The surface that this binder covers on YajC, a Sec translocon accessory complex subunit from Flavobacteriales, spans a lysine-rich helix, neighbouring strands and a loop near the end of the chain. The binder is an 84-residue minibinder built from helices and strands.

Target sequence: MIRPQAKKQKKEKKFQNELNKGTKVVTHSGMHGKISEVNDTTCVIDTGSGKVVFEKNAISAELSLARTPVVDKKQ

Starting binder sequence: SSPAALARVAAATRRLSKEVKRIAREFPNEAEAKIKELFKNVGDGVTAEMKDYDSDSVVGTLTDEDGDTYLFLVDLDEPDDDDQ

In silico complex, binder last:
């Protein structure tokens, strides 16, 4: 069974709607952080080195969800 | 989070995903209540909370022993996207 594209968009919206302060997230580029503020189309991510404003769609649902271990690439 | 804490969350996530899908399939009229109960019984230093339930998906959080919180989402209407 082929998964429709509309289903993926629905899942992404549910993910974005559940973003709250304190949620661990990963961006599509692989940047790890914790949500410190959520706005309409943006959020503030605390990276441990500072707070950076991101578009909500820059956060990867696949990388952020707790389906697999979050690999913390040590700096 | 420590490697051990991350490993426990990952294992809990896999167990929850399978059990949530099983409950939704086997007990469709009681799924929400049973899944809430399932989240309470995760164990291994992981606590969980169901945040949203509908016919399409279950959304929740897992909190590890170090206090970090991760989002959990399982698709109920379709097989896991592991067919990719």
């Amino acid at each position: 069974m082929i998964r429709p594209q509309a289903k993926k968009q629905k899942k992404e919206k549910k993910f974005q709607n559940e973003l709250n302060k304190g949620t661990k997230v990963v961006t599509h580029s692989g940047m790890h952080g914790k949500i410190s503020e959520v706005n309409d189309t943006t959020c503030v991510i605390d990276t441990g080195s500072g707070k950076v404003v991101f578009e909500k769609n820059a956060i990867s649902a696949e990388l952020s969800l707790a389906r697999t271990p979050v690999v913390d690439k040590k700096q | 989070s420590s490697p051990a804490a991350l490993a426990r969350v990952a294992a809990a996530t896999r167990r929850l995903s399978k059990e949530v899908k099983r409950i939704a399939r086997e007990f469709p009229n009681e799924a929400e209540a049973k899944i809430k109960e399932l989240f309470k019984n995760v164990g291994d230093g992981v606590t969980a909370e169901m945040k949203d339930y509908d016919s399409d998906s279950v959304v929740g959080t897992l909190t590890d022993e170090d206090g970090d919180t991760y989002l959990f989402l399982v698709d109920l209407d379709e097989p896991d996207d592991d067919d990719q």

All structures and binding outcomes here come from a prediction model, not from measurement. Each round makes one or two replacements in the baseline, the best binder so far, and they carry forward only if the variant beats it.

Round 1 changes aspartate 54 to asparagine in the binder's first strand and leucine 73 to isoleucine in its third. The variant is predicted to bind worse. One replacement removes a charge and the other moves a side-chain branch, but the model cannot place either this variant or the starting binder reliably, so contacts offer no explanation.

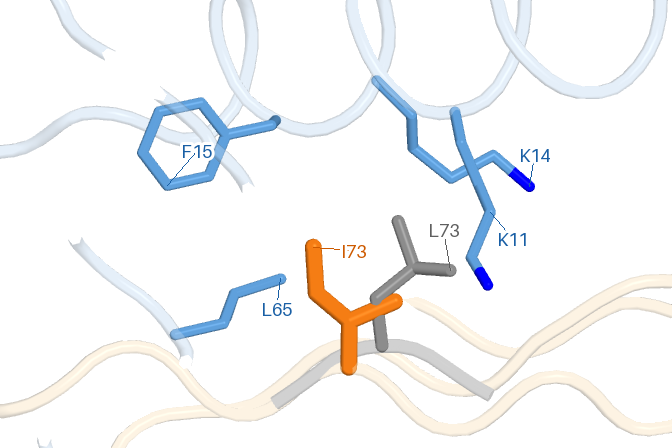
Leucine 73 to isoleucine, with the old side chain in gray, the new one in orange, and target Lys11, Lys14, Phe15 and Leu65 in blue. Throughout, dashed lines are the polar contacts of just the one model drawn; the text goes by what most predictions agree on, which may be fewer bonds.

Round 2 pairs aspartate 52 to arginine, in the first strand, with aspartate 68 to glutamate, in the third. Predicted affinity decreases. With the binder's position still uncertain, neither the reversed charge nor the longer acid can be tied to a contact.

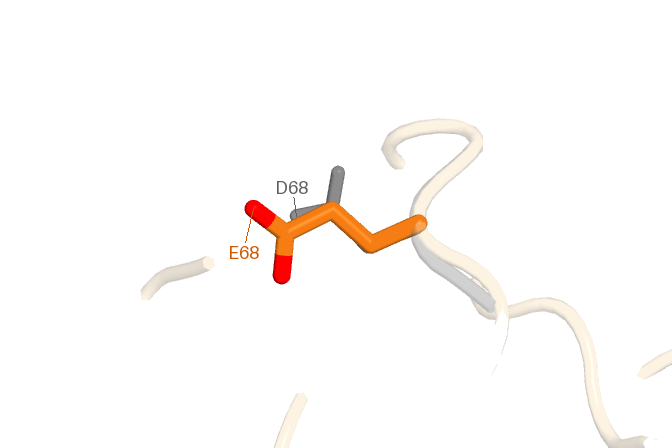
Aspartate 68 to glutamate, with the old binder overlaid on the new pose and no target residue near enough to draw.

In round 3, aspartate 81 to tryptophan leaves predicted binding about the same. A large aromatic group in the binder's tail does not settle how the proteins meet, and the baseline stays.

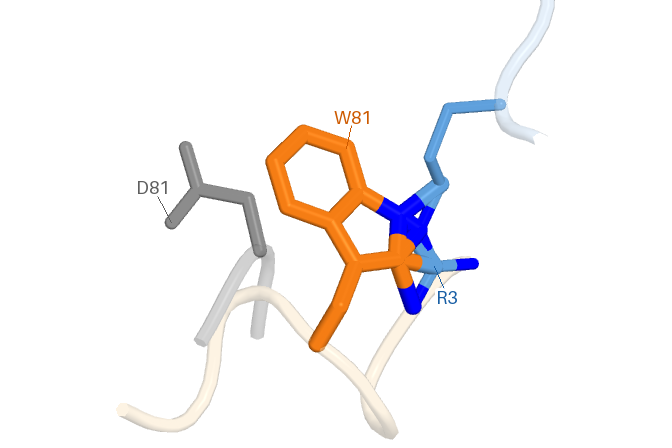
Aspartate 81 to tryptophan near target Arg3, with the old binder overlaid on the new pose.

Round 4 combines threonine 13 to phenylalanine, in the first helix, with aspartate 54 to serine. By the model, this variant is less likely to bind. It gains a ring and loses a charge, but there is no dependable interface in which to judge either change.

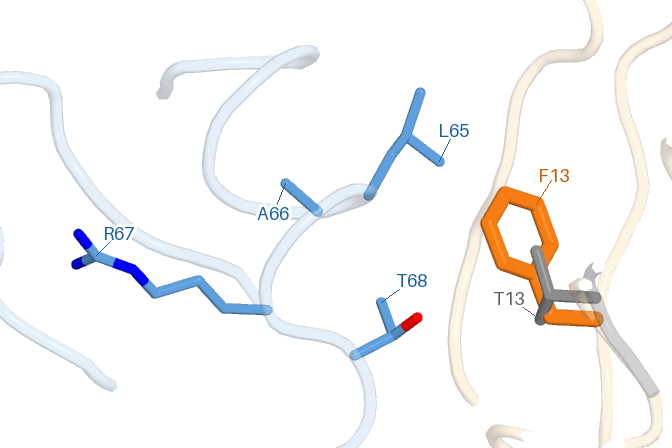
Threonine 13 to phenylalanine beside target Leu65, Ala66, Arg67 and Thr68.

Round 5 changes phenylalanine 72 to methionine in the third strand. The modelled interface improves, and this variant becomes the baseline. The binder now has a well-defined position, although Met72 only grazes target Leu65 and Ala66. So little contact hardly explains the gain; perhaps a flexible chain lets the strand settle where a rigid ring does not.

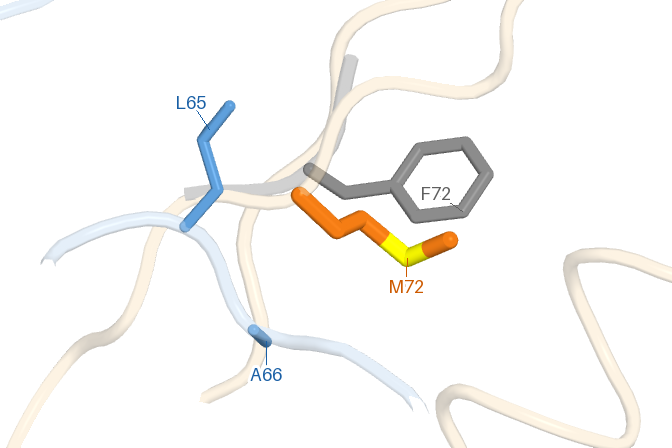
Phenylalanine 72 to methionine beside target Leu65 and Ala66.

Round 6 tries aspartate 68 to serine and leucine 71 to phenylalanine, both in the third strand. The pair is predicted to bind worse. In the baseline, Asp68 forms salt bridges with target Lys24 and Lys34, while Leu71 nestles among target Phe15, Glu18, Leu19 and Thr23 and makes a backbone hydrogen bond to target Ala66. The variant has no reliable placement. Serine cannot supply the charge, and phenylalanine may crowd the pocket, so either could be responsible.

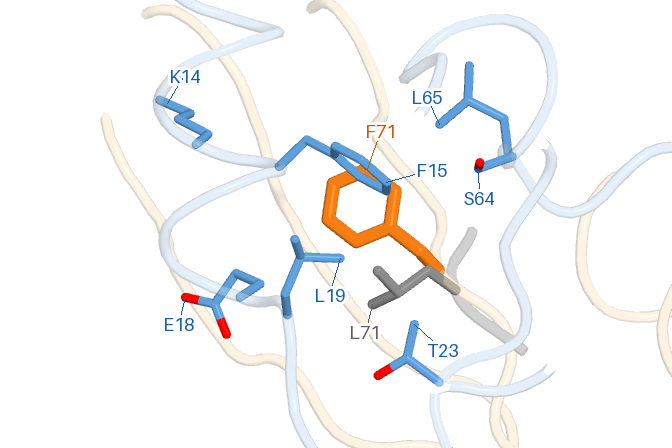
Leucine 71 to phenylalanine among target residues including Phe15, Glu18, Leu19 and Thr23.

Round 7 brings lysine 51 to asparagine, in the first strand, together with leucine 71 to serine. The modelled interface deteriorates, and the binder's position becomes uncertain. Lys51 only brushes target Glu18 in the baseline, so the likelier cause is a small polar serine in the largely nonpolar pocket, though the two effects are not separated.

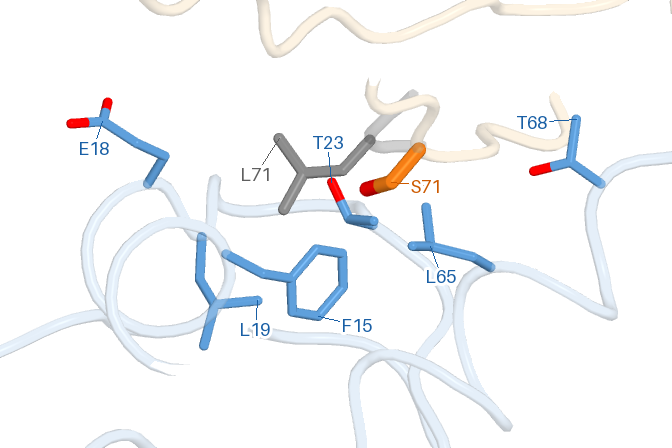
Leucine 71 to serine with target Phe15, Glu18, Leu19, Thr23, Leu65 and Thr68.

Round 8 changes lysine 51 to isoleucine and leucine 71 to valine. Predicted affinity decreases sharply, and no clear binding arrangement remains. Valine is nonpolar but one carbon smaller than leucine, so it may underfill the pocket. Losing the positive charge near target Glu18 could add to the cost.

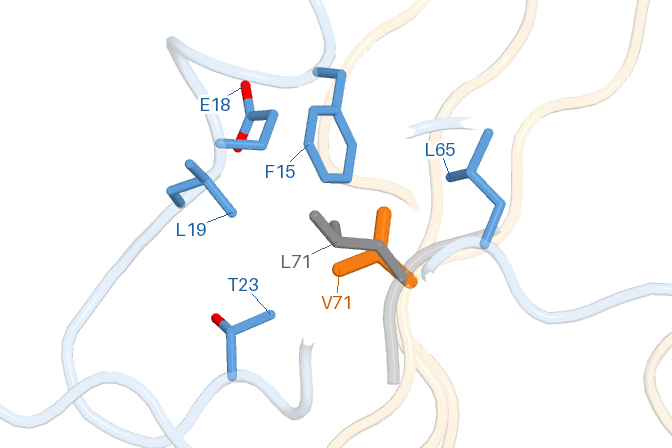
Leucine 71 to valine, overlaid on the earlier design's pose, with target Phe15, Glu18, Leu19, Thr23 and Leu65.

Round 9 combines leucine 71 to isoleucine with leucine 73 to phenylalanine. The variant is predicted to bind far better and becomes the baseline. Ile71 keeps leucine's contacts and adds target Leu65. Phe73 lies against Leu65, as Leu73 does, and also reaches target Lys11, whose long hydrocarbon stem can support a ring.

Elsewhere, binder Asp54 gains a salt bridge to target Lys10, binder Val59 meets target Lys14, and binder Thr69 gains a backbone hydrogen bond to target Gly22. Binder Asp68 gives up its bridge to target Lys24. The two replacements seem to seat the whole sheet more snugly, though this round cannot divide the credit.

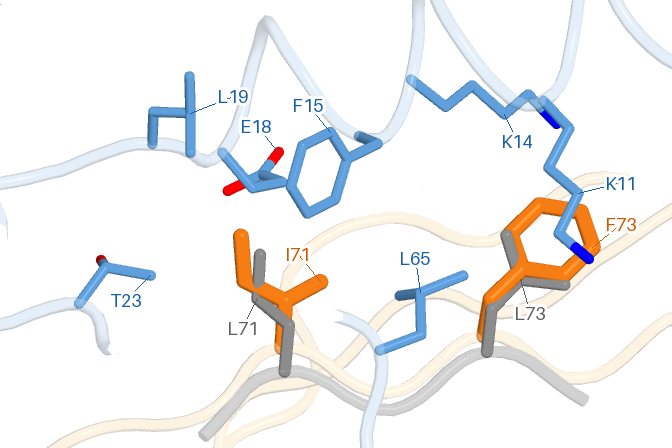
Leucine 71 to isoleucine and leucine 73 to phenylalanine, with target residues including Lys11, Phe15, Leu19 and Leu65.

In round 10, threonine 69 to tyrosine in the third strand makes the modelled interface deteriorate severely. Tyr69 retains threonine's backbone hydrogen bonds to target Gly22 and Lys24. It adds a hydrogen bond to the backbone of target Glu18 and rests against target Asn20, Gly22 and Thr23, while binder Asp68 regains its bridge to Lys24. These contacts do not explain the loss, a reminder that more contact need not mean a better fit.

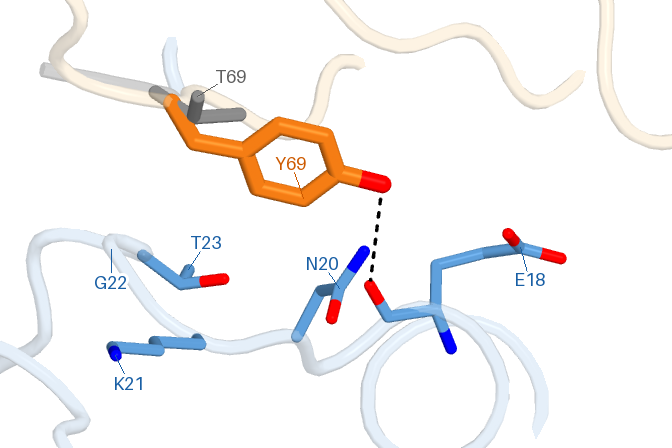
Threonine 69 to tyrosine beside target Glu18, Asn20, Lys21, Gly22 and Thr23.

Round 11 changes aspartate 68 to glutamine, and predicted affinity decreases. Gln68 still leans on target Lys24, but the salt bridge to target Lys34 disappears, as does the backbone bond between binder Thr69 and target Gly22. A neutral amide appears to be a poor substitute for an acid beside these lysines.

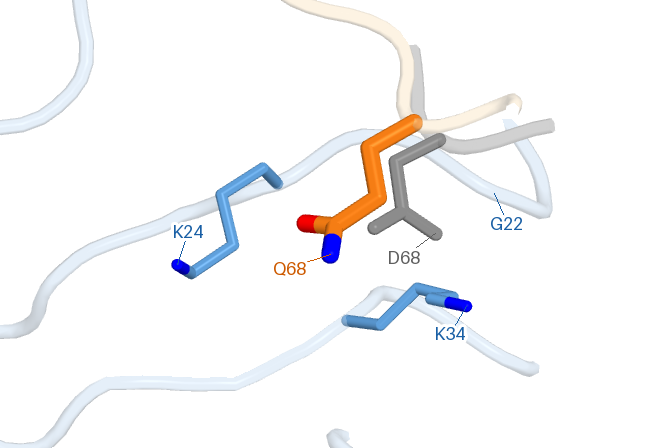
Aspartate 68 to glutamine with target Gly22, Lys24 and Lys34.

Round 12 tries isoleucine 71 to lysine with phenylalanine 73 to isoleucine. The model finds this variant far less likely to bind and cannot place it with confidence. Lysine would bring a charge into the pocket lined by target Phe15 and Leu19, while isoleucine removes the ring lying against target Lys11 and Leu65. Both plausibly hurt.

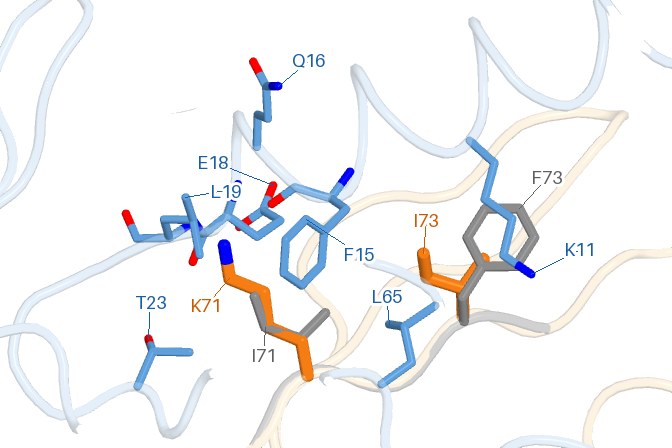
Isoleucine 71 to lysine and phenylalanine 73 to isoleucine, overlaid on the earlier design's pose, with target residues including Lys11, Phe15, Leu19 and Leu65.

Round 13 makes a single replacement, isoleucine 71 to valine, and the result is predicted to bind worse. Val71 still touches target Phe15, Glu18 and Leu65, but loses Leu19, Thr23 and the backbone bond to Ala66. Binder Thr13 also parts from target Arg67. Both side chains branch at the same point, which suggests that isoleucine's extra carbon matters for filling the pocket.

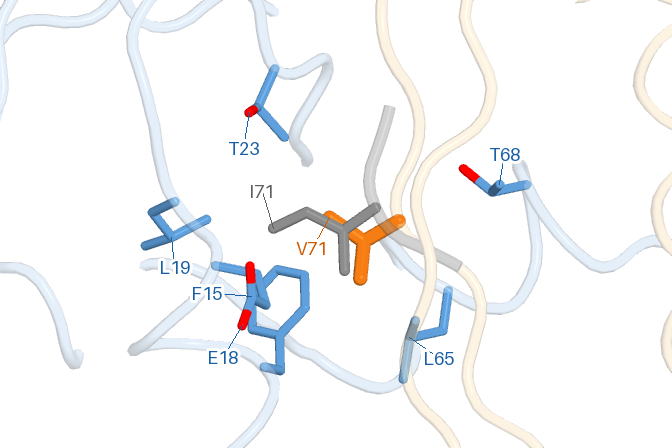
Isoleucine 71 to valine with target Phe15, Glu18, Leu19, Thr23, Leu65 and Thr68.

Round 14 changes aspartate 56 to arginine in the loop between the first two strands. Predicted affinity decreases steeply. Asp56 forms a salt bridge with target Lys10, whereas the arginine variant finds no settled position. The charge reversal probably turns attraction to the lysine-rich helix into repulsion.

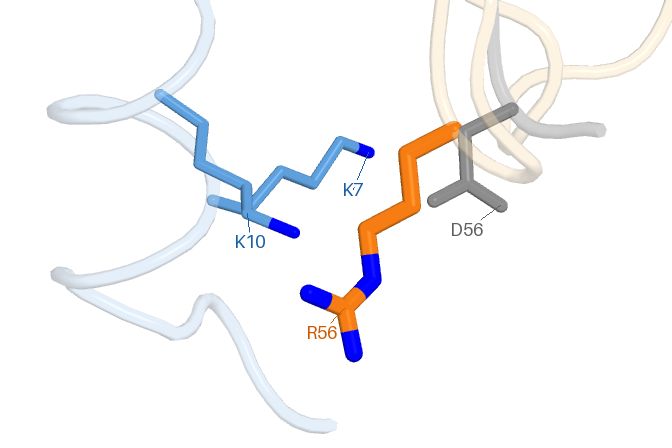
Aspartate 56 to arginine near target Lys7 and Lys10.

Round 15 pairs phenylalanine 39 to leucine, in the second helix, with phenylalanine 73 to leucine. The modelled interface deteriorates. Position 39 has no consistent target contact either way, and Leu73 still meets target Lys11 and Leu65, but binder Asp52 loses its salt bridge to target Lys14. The smaller side chain at 73 may support the sheet less well, or Leu39 may alter the binder's own packing.

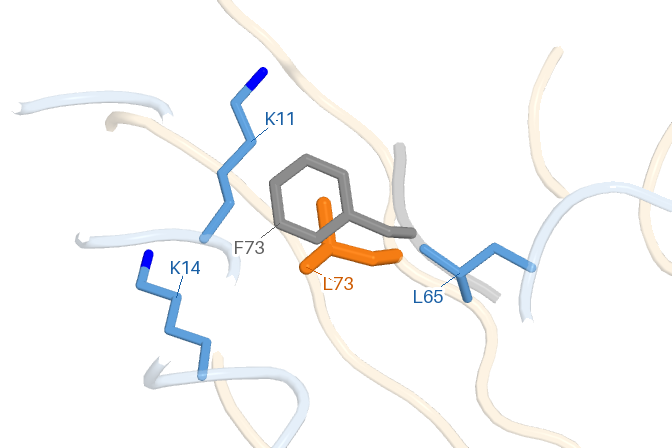
Phenylalanine 73 to leucine with target Lys11, Lys14 and Leu65.

Round 16 combines lysine 51 to arginine with threonine 69 to asparagine. Predicted affinity is essentially unchanged, so neither is kept. Arg51 adds a salt bridge to the existing contact with target Glu18. Asn69 preserves the backbone bonds to target Gly22 and Lys24 and adds a hydrogen bond to target Thr23. These polar gains may only repay the cost of displacing water.

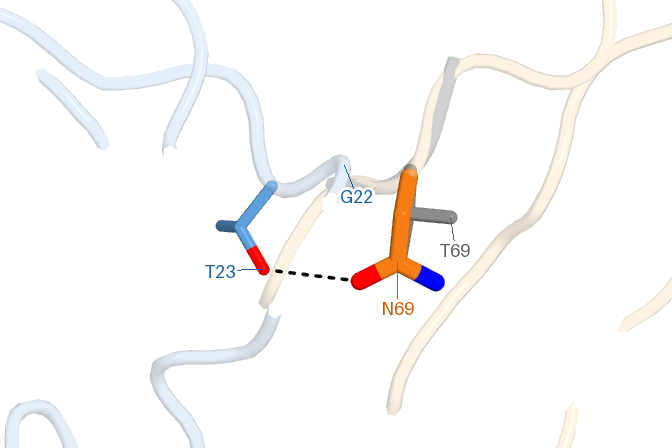
Threonine 69 to asparagine beside target Gly22 and Thr23.

Round 17 changes leucine 6 to glutamate in the first helix and glycine 67 to methionine in the third strand. This variant is predicted to bind better and becomes the baseline. Neither original residue touches the target consistently, nor does Met67, and Glu6 only skims target Lys24. The contacts leave the gain largely unexplained, though attraction to that lysine or a steadier strand could contribute.

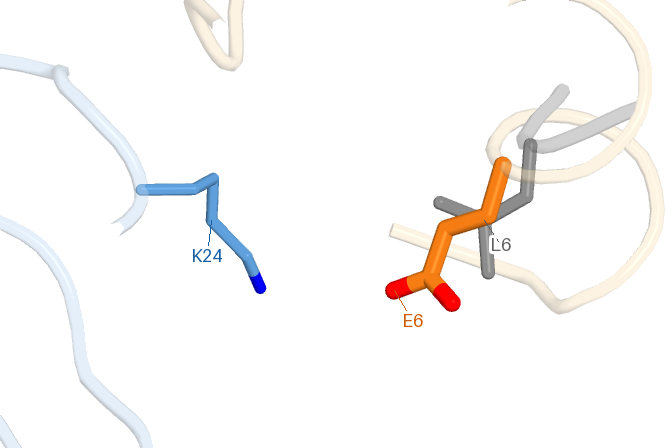
Leucine 6 to glutamate near target Lys24.

Round 18 tries arginine 14 to histidine, in the first helix, with isoleucine 71 to leucine. By the model, binding is far less likely. In the baseline, Arg14 rests against target Thr68 and Ile71 fills its pocket, but the variant cannot be placed reliably. Leucine at 71 allows a defined interface in the round 5 design, so the shorter histidine may share the blame.

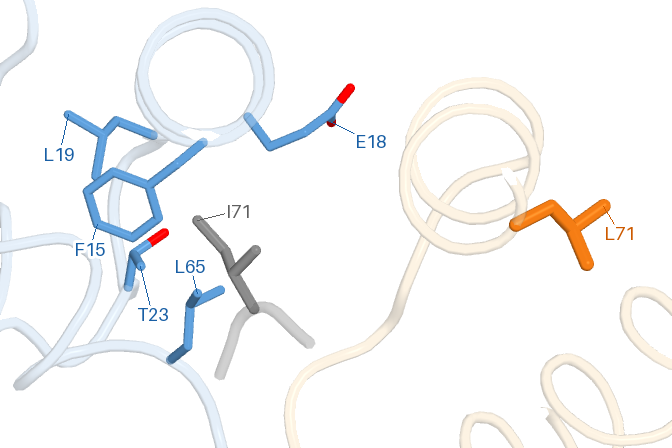
Isoleucine 71 to leucine, overlaid on the earlier design's pose, with target Phe15, Glu18, Leu19, Thr23 and Leu65.

The best design overall is the round 17 variant, which has a confidently modelled interface and is predicted to bind far better than the start. It carries leucine 6 to glutamate, glycine 67 to methionine, leucine 71 to isoleucine, phenylalanine 72 to methionine and leucine 73 to phenylalanine.

Final binder sequence: SSPAAEARVAAATRRLSKEVKRIAREFPNEAEAKIKELFKNVGDGVTAEMKDYDSDSVVGTLTDEDMDTYIMFVDLDEPDDDDQ

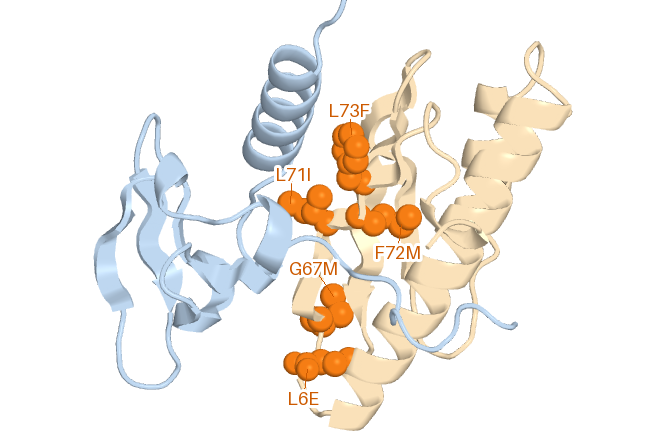
The whole final complex, with the target in pale blue, the binder in pale orange and side chains that differ from the start as orange spheres.

For this target, the predictions favor a binder centred on its third strand. They prefer isoleucine at 71, in the pocket formed by target Phe15, Glu18, Leu19, Thr23 and Leu65, and methionine over phenylalanine at 72. Phenylalanine at 73, against target Lys11 and Leu65, also looks favorable, as do Glu6 and Met67, although each is tested only alongside another replacement. Position 69 pairs with the target's backbone and suits a compact polar side chain such as threonine or asparagine.

Around that centre, the predictions favor acids facing the target's lysines. Binder Asp56 pairs with target Lys10 and binder Asp68 with target Lys34, and single replacements support both. In the final model, binder Asp52 and Asp54 also bridge to target Lys14, Asp54 to target Lys10, and binder Asp75 and Asp77 to target Lys7. The changes to avoid are a positive charge at 56, a neutral residue at 68, a bulky ring at 69, and a smaller, polar or aromatic side chain at 71.